# Side-chain replacements in an antibody Fv against an ArsR-type protein

The only cysteine of the target, an HTH arsR-type domain-containing protein, lay on a helix among acidic and nonpolar side chains. The starting antibody Fv was modelled with its heavy-chain loops against this helix. Every structure and binding outcome here was computed, and none was measured.

Target: MNMVFKALSDPTRREILRLLRERDMTAGEIAARFNLAKPTLSGHFAVLREADLIQSDKLGTTITYRLNLSVLEEAMCLFLDHFGLALEPRPRKAKPKDAQS

Starting design: VH: EVKLVESGGGLGQPGGSLRLSCATSGFPFGILAMNWARQPPGKALEWLGFIRSKLEGETTEYSASVKGRFTISRDNSQGILYLQMNTLRAEDSATYYCARLLPLGSAYWGQGTSVTVSS VL: DVLMTQTPLSLPVSLGDQASISCRFSQSLVRSGGNTYLEWYLQKSGQSPKLLIYKVSNRASGVPDRFSGSGSGTDFTLKISRVEAEDLGVYYCFQQSRIPYTFGGGTKLEIK

In silico complex, binder last:
Amino acid sequence: MNMVFKALSDPTRREILRLLRERDMTAGEIAARFNLAKPTLSGHFAVLREADLIQSDKLGTTITYRLNLSVLEEAMCLFLDHFGLALEPRPRKAKPKDAQS
Amino acid sequence: EVKLVESGGGLGQPGGSLRLSCATSGFPFGILAMNWARQPPGKALEWLGFIRSKLEGETTEYSASVKGRFTISRDNSQGILYLQMNTLRAEDSATYYCARLLPLGSAYWGQGTSVTVSS
Amino acid sequence: DVLMTQTPLSLPVSLGDQASISCRFSQSLVRSGGNTYLEWYLQKSGQSPKLLIYKVSNRASGVPDRFSGSGSGTDFTLKISRVEAEDLGVYYCFQQSRIPYTFGGGTKLEIK
Repeated sequence: MNMVFKALSDPTRREILRLLRERDMTAGEIAARFNLAKPTLSGHFAVLREADLIQSDKLGTTITYRLNLSVLEEAMCLFLDHFGLALEPRPRKAKPKDAQS
Repeated sequence: EVKLVESGGGLGQPGGSLRLSCATSGFPFGILAMNWARQPPGKALEWLGFIRSKLEGETTEYSASVKGRFTISRDNSQGILYLQMNTLRAEDSATYYCARLLPLGSAYWGQGTSVTVSS
Repeated sequence: DVLMTQTPLSLPVSLGDQASISCRFSQSLVRSGGNTYLEWYLQKSGQSPKLLIYKVSNRASGVPDRFSGSGSGTDFTLKISRVEAEDLGVYYCFQQSRIPYTFGGGTKLEIK
């Protein structure tokens, strides 16, 4: 969990995650969206991968990244648990008044 | 506080059906995968399946023992997880648990609901 | 499907003994990102399972440090350095690296 929040502290890494929320992307496709050097982006990918927020699949020489959305969802839920911040399900829809008894 | 409460257990007949419910509270139910497991009396725990979060499309996966007979569904607005059990067999007799199983180190289990399938 | 074997099925001990429980798998549990989602549970009679260890070696909240997990790939071990009466019950390994997820057959830790 601590590694997830460290990874999320950087705005570039948050934007990479947002892009991967749209679809899986290669390192080159992600790089095209940023005005950053490739070694700098590779460093961001390493931090995200170590936090389990992304995973990579290598096919030949191409590396494709995928968001581990469940890791993000779980980390947010664990954060809420830590502070006792519960999000209740919405109340059941009320029955029609003439059906209430 | 996280709560999971199963209901709907009881007696079933072979070939019949039962529907179990799991009422949840204390967490954002819709953003998490949810699991069903069971334990026959005196036997090991068995994972049955899960249903993915709303954002992951609420797709399901099942163990071979129940695939094709059991269906997991969810009502995210009410925070309720369901297990539809069709074509019941005597071997389905067990305590059934709903569970929130987070690989990052958090697990919550309900108290279980008992299902007995008589021949 | 991943096949697994948990041993021993029964583990009689004296209080204060070290206990060791093993799980082995037919396939590696290491996912492509390097993560291994191997867990250990304790279930006491009449209770729901309680998480002890996650991701091979991390203790869940509130779990005493006498519990430790280790292993890699296909072989995993839970150790209890000094068994206390509250540790008695049935231990399960559980994996959520490969669908379908699987529990081990259980190890009953009981007094000699």

Numbering is sequential along each chain and follows no antibody scheme. Binder residues are marked VH or VL, and unmarked residues are the target's.

## Round 1: VH P28L and VL N35S

With VH P28L and VL N35S, predicted affinity was maintained. In CDR-H1, VH Leu28 kept the proline's contact with Leu87 but lost Cys77 and Leu80. In CDR-L1, VL Ser35 remained peripheral, grazing Glu50 and Asp52. The starting design stayed the running best.

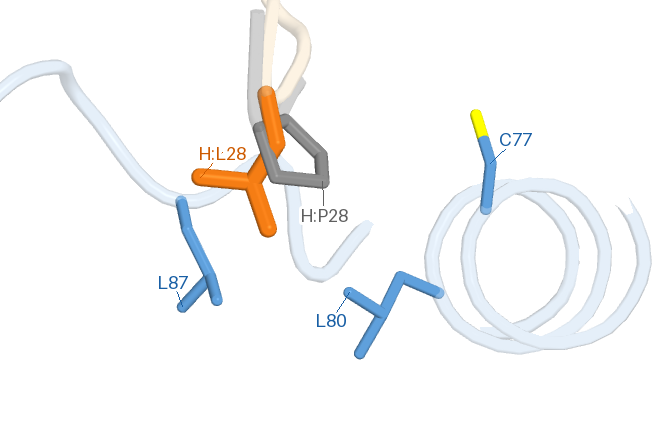
VH P28L near Cys77, Leu80 and Leu87, with the old side chain gray, the new one orange and target residues blue. These views use one predicted model apiece and draw its polar contacts as dashes; the discussion ignores those that don't recur across predictions.

## Round 2: VH F27A and VL N35R

In predicted binding, VH F27A with VL N35R was a step backward. VH Phe27 had only brushed Cys77 and Leu87, as VL Asn35 had Asp52. The variant could not be placed reliably, and those faint contacts did not explain the loss.

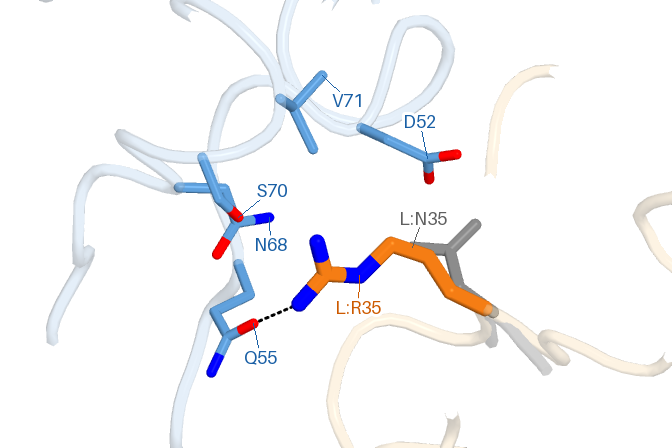
VL N35R with Asp52, Gln55, Asn68, Ser70 and Val71.

## Round 3: VH L32M, S53H, L55S and Y108N

The variant carrying VH L32M, S53H, L55S and Y108N was modelled as a far weaker binder. Previously, VH Leu32 had rested on Glu74 and Cys77, VH Ser53 had hydrogen-bonded to Glu73, VH Leu55 had covered Leu69, and VH Tyr108 had skimmed Asp81. No dependable complex emerged, and no single replacement could be blamed.

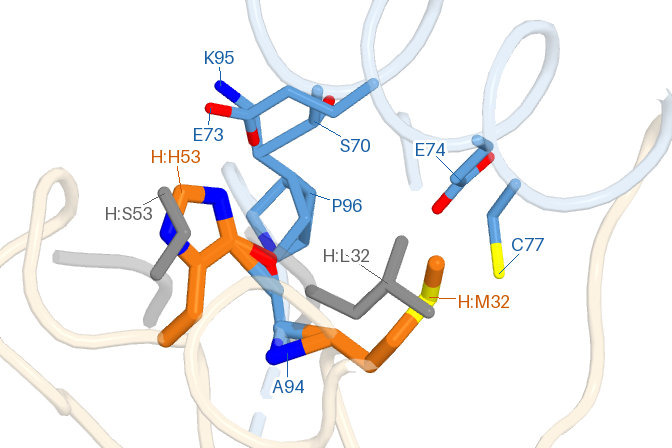
VH L32M and S53H near Ser70, Glu73, Glu74 and Cys77.

## Round 4: VH P28L and L32I

Against the running best, VH P28L with L32I was predicted to give a far better binder. VH Ile32 kept Glu74 and Cys77 and added Glu73, while VH Leu28 again retained only Leu87. In CDR-H3, VH Arg100 gained Cys77, although VH Leu102 and Leu104 lost some packing.

Because VH P28L had brought no gain in round 1, isoleucine's branching near the backbone plausibly fitted the helix better, but neither replacement was made alone. Both were carried forward.

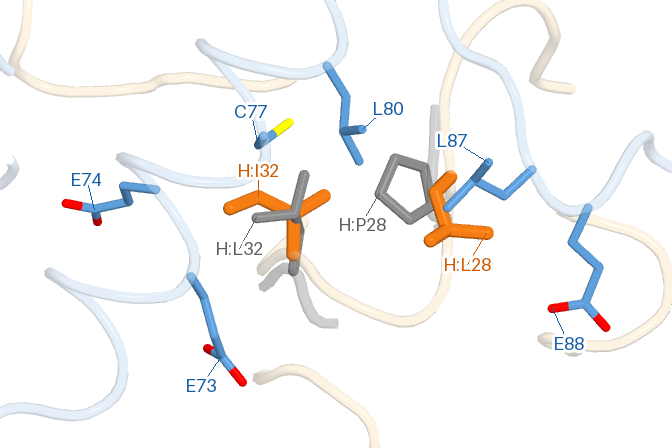
VH L32I and P28L with Glu73, Glu74, Cys77, Leu80 and Leu87.

## Round 5: VH L102P and VL S32A

The mutant with VH L102P and VL S32A looked like a large step backward in the prediction. VH Leu102 had lain against Cys77 and Leu78, whereas VL Ser32 had made only glancing contacts around Asp52. Proline may have removed nonpolar packing or distorted CDR-H3, although the pair gave no trustworthy structure to check.

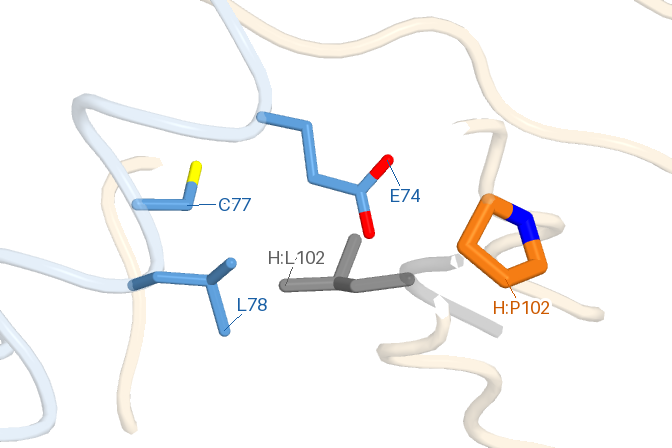
VH L102P beside Glu74, Cys77 and Leu78.

## Round 6: VH I32V

With VH I32V, computed affinity worsened. Valine, one carbon smaller, kept Cys77 but no longer reached Glu73 or Glu74, and a new contact between VH Leu102 and Glu74 did not compensate. Branching alone therefore seemed insufficient without isoleucine's extra reach.

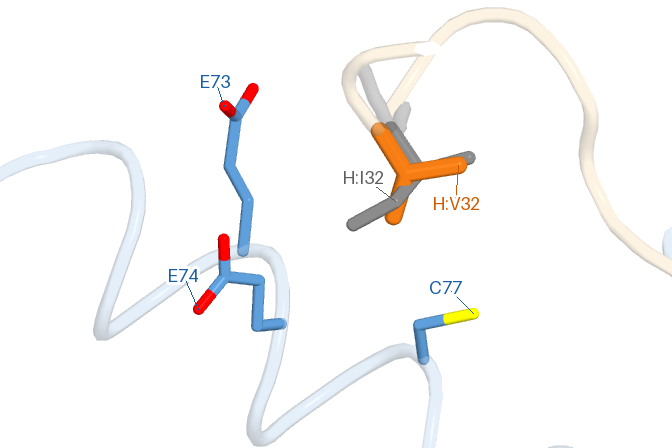
VH I32V against Glu73, Glu74 and Cys77.

## Round 7: VH L104F

In predicted binding, VH L104F was an improvement over the running best. The CDR-H3 leucine had contacted Met1 and Leu78, and phenylalanine added Glu74 and Ala75. Its broad ring probably covered this largely nonpolar patch more fully. VH Leu102 also gained Glu74, VL Arg31 met Asp52, and the replacement was kept.

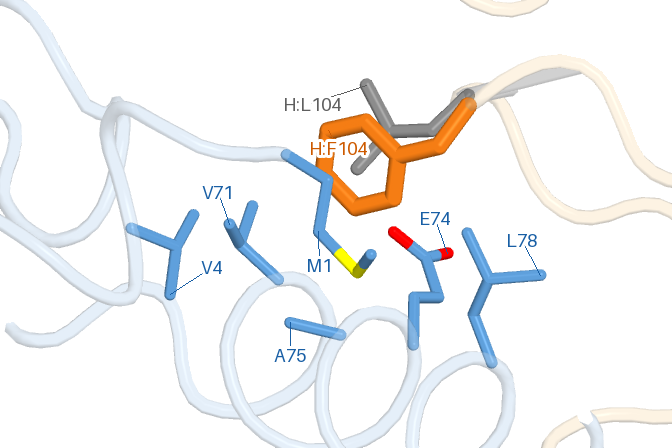
VH L104F among Met1, Val4, Val71, Glu74, Ala75 and Leu78.

## Round 8: VL Y37S

Modelled with the target, the VL Y37S variant seemed no different as a binder. Serine gave up the CDR-L1 tyrosine's hydrogen bond and packing with Asp52, and VH Leu28 lost Leu80. New contacts from VL Asn35 to Asp52 and VH Phe104 to Val4 may have offset this. The tyrosine was retained.

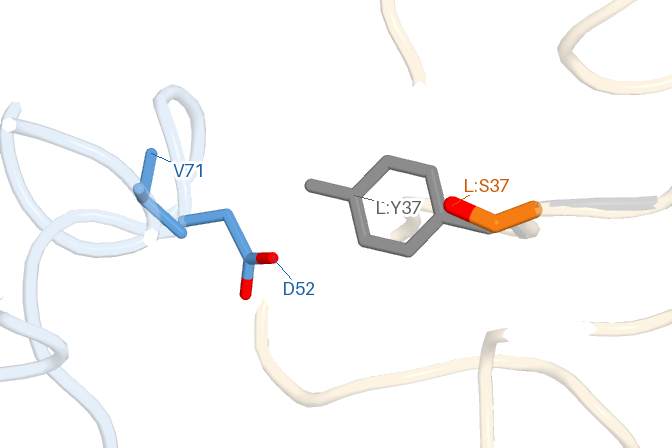
VL Y37S near Asp52 and Val71.

## Round 9: VH P103R

Against the running best, VH P103R was predicted to yield a better binder. Proline had simply leaned on Glu74. Arginine kept that contact, added a salt bridge and a backbone hydrogen bond to Glu74, and hydrogen-bonded to Ser70, while VH Phe104 gained Val71. The acidic helix probably welcomed both the positive charge and a backbone NH, which proline lacks. The replacement was carried forward.

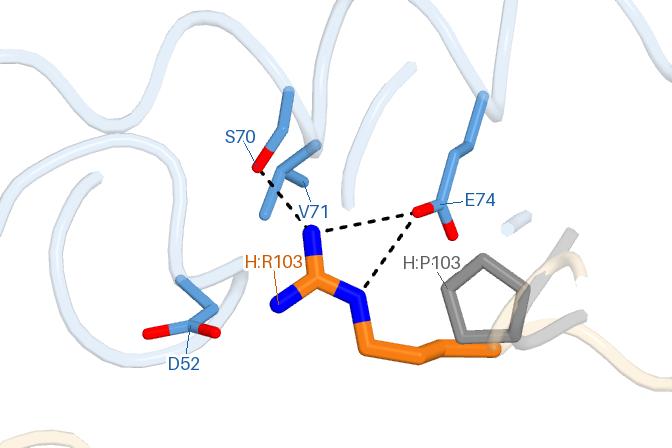
VH P103R with Asp52, Ser70, Val71 and Glu74.

## Round 10: VH R100Q and VL N35Y

The mutant with VH R100Q and VL N35Y looked far weaker in the model. Neutral VH Gln100 lost the salt bridge to Asp81 and scarcely reached Cys77, and VH Ile32 lost Glu74. VL Tyr35 exchanged a hydrogen bond to the Glu50 backbone for packing against Ala51 and Asp52. The missing charge pair was a plausible cause but was not isolated.

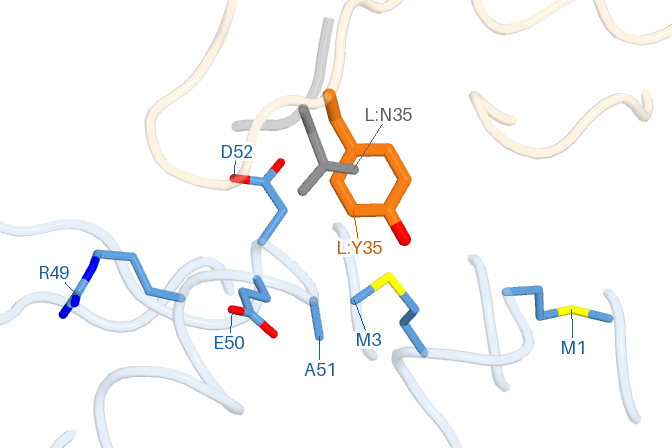
VL N35Y near Arg49, Glu50, Ala51 and Asp52.

## Round 11: VH I32V, R103K, F104L and VL G33N

With VH I32V, R103K and F104L plus VL G33N, predicted affinity worsened greatly. VH Val32 again held only Cys77. VH Lys103 kept the backbone hydrogen bond to Glu74 but, despite its charge, lost the salt bridge and the bond to Ser70. VH Leu104 lost Met1 while gaining Leu78 and a backbone bond to Glu74. VL Asn33 stayed marginal, and VL Arg31 lost its salt bridge to Asp52. Rounds 6 and 7 suggested that the valine and leucine both contributed, leaving the lysine's share uncertain.

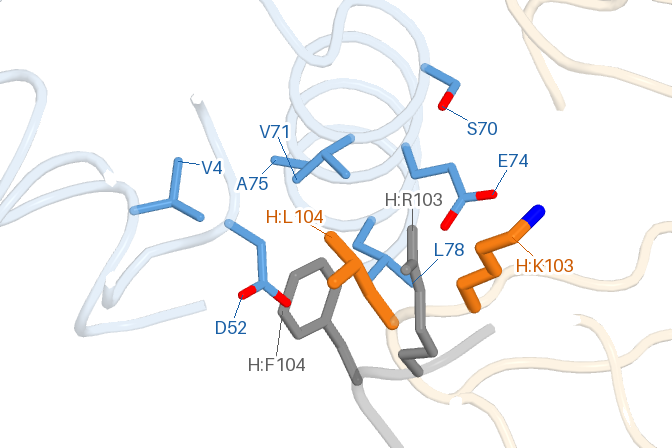
VH F104L and R103K with Ser70, Val71, Glu74, Ala75 and Leu78.

## Round 12: VH I31T

In computed binding, VH I31T was neither a gain nor a loss. The CDR-H1 isoleucine had contacted Cys77, whereas the smaller, polar threonine merely grazed Glu73. That contact appeared dispensable, perhaps because other side chains also covered the cysteine. The running best stood.

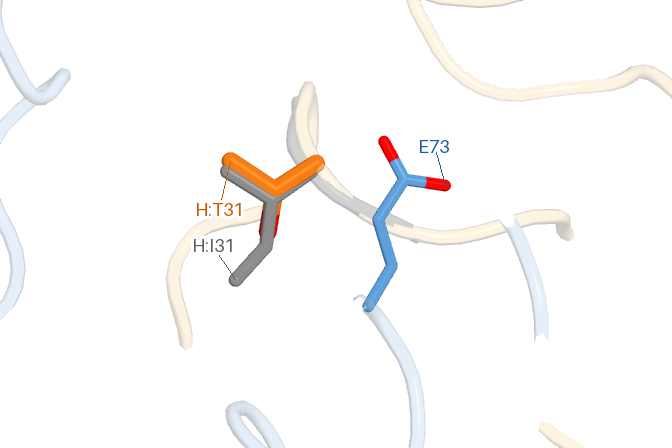
VH I31T beside Glu73, with the old binder laid onto the new pose.

## Round 13: VH L55H

The modelled VH L55H variant seemed to bind about as well as the running best. In CDR-H2, leucine's faint contacts with Arg21, Leu69 and Glu73 gave way to a backbone hydrogen bond to Arg21. This bond apparently added little, and histidine was not adopted.

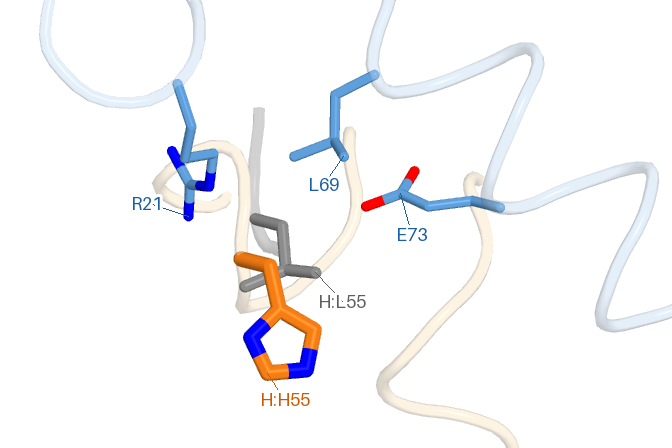
VH L55H near Arg21, Leu69 and Glu73.

## Round 14: VH L28T, K54E, L55Y and VL S32N

Against the running best, VH L28T, K54E and L55Y with VL S32N were predicted to make a better binder. Where serine had hardly touched the target's strand, VL Asn32 hydrogen-bonded to Arg49 and to Ser56, including its backbone, and rested on Gln55. Its longer amide, both donor and acceptor, seemed suited to this polar edge.

VH Thr28 lost Ala86 but kept Leu87 and hydrogen-bonded to its backbone. VH Tyr55 made the backbone bond to Arg21 seen with histidine, and VH Glu54, like the lysine before it, made no lasting contact. All four were carried forward, with their individual contributions unresolved.

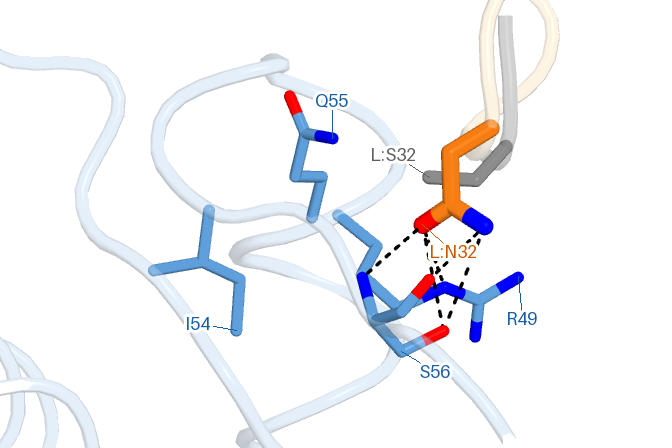
VL S32N with Arg49, Ile54, Gln55 and Ser56.

## Round 15: VH I32R and L102D

The mutant with VH I32R and L102D looked like a step backward in the prediction. VH Arg32 lost Glu73 and formed no salt bridge. VH Asp102 kept Leu78, lost its packing against Glu74 and Cys77, and placed a negative charge near Glu74 and Asp81. Repulsion and poorer packing may both have mattered.

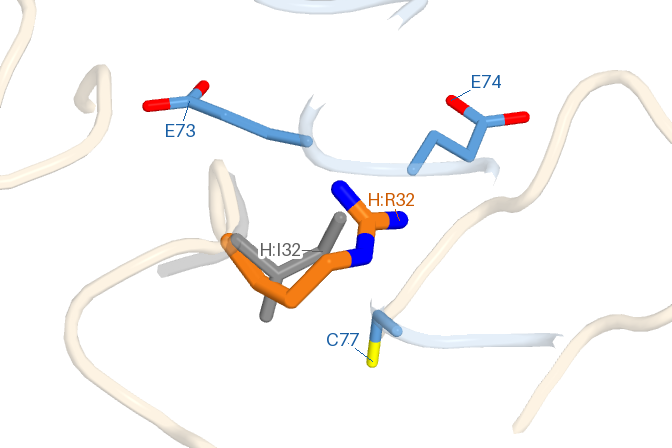
VH I32R against Glu73, Glu74 and Cys77.

## Round 16: VH E56S

With VH E56S, expected affinity was maintained. The CDR-H2 glutamate had lain against Leu69, Ser70 and the like-charged Glu73, whereas serine hydrogen-bonded to Glu73. Better polar pairing may have balanced the lost packing, and the glutamate stayed.

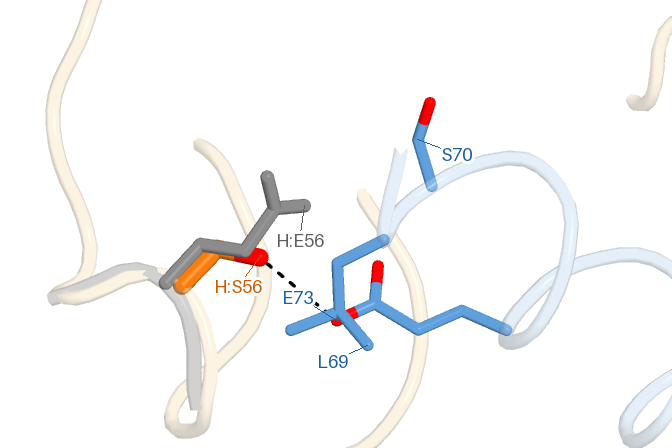
VH E56S near Leu69, Ser70 and Glu73.

## Round 17: VH I31L

In predicted binding, VH I31L was level with the running best. Leucine kept Cys77 and added Glu73 and Met76, yet the extra contacts brought no evident benefit. Together with round 12, this suggested a tolerant position. The replacement was not kept.

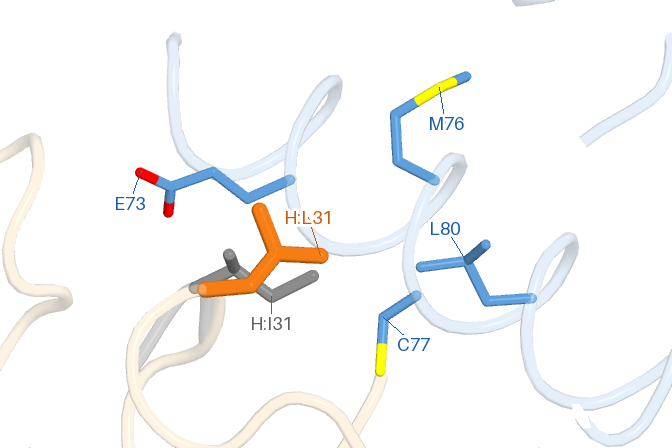
VH I31L with Glu73, Met76, Cys77 and Leu80.

## The final design and what the predictions favored

The best design overall came from round 14 and was predicted, with a confidently modelled interface, to bind far better than the start. It carried VH P28T, L32I, K54E, L55Y, P103R and L104F, and VL S32N.

Final design: VH: EVKLVESGGGLGQPGGSLRLSCATSGFTFGIIAMNWARQPPGKALEWLGFIRSEYEGETTEYSASVKGRFTISRDNSQGILYLQMNTLRAEDSATYYCARLLRFGSAYWGQGTSVTVSS VL: DVLMTQTPLSLPVSLGDQASISCRFSQSLVRNGGNTYLEWYLQKSGQSPKLLIYKVSNRASGVPDRFSGSGSGTDFTLKISRVEAEDLGVYYCFQQSRIPYTFGGGTKLEIK

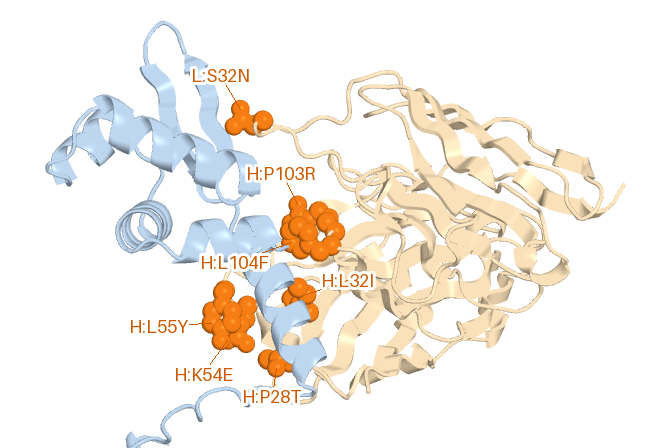
The final complex, with the target pale blue, the binder pale orange and side chains that differ from the start as orange spheres.

The predictions favored close nonpolar packing along the helix around Cys77. Isoleucine at VH 32 spanned Glu73, Glu74 and Cys77, leucine at VH 102 covered Cys77 and Leu78, and phenylalanine at VH 104 reached Met1, Val71 and Ala75. Arginines complemented the helix's acids, with VH 103 pairing with Glu74 and VH 100 with Asp81.

At the margins, the favored design offered hydrogen bonds from VH Thr28 to the Leu87 backbone and from VL Asn32 to Arg49 and Ser56, although these were supported only as part of a group. VH 31, 55 and 56 and VL 37 tolerated the single replacements tried.

The predictions argued against shrinking VH Ile32 or VH Phe104. Less directly, because other replacements accompanied them, they also disfavored proline or a negative charge at VH 102 and the removal of either CDR-H3 arginine.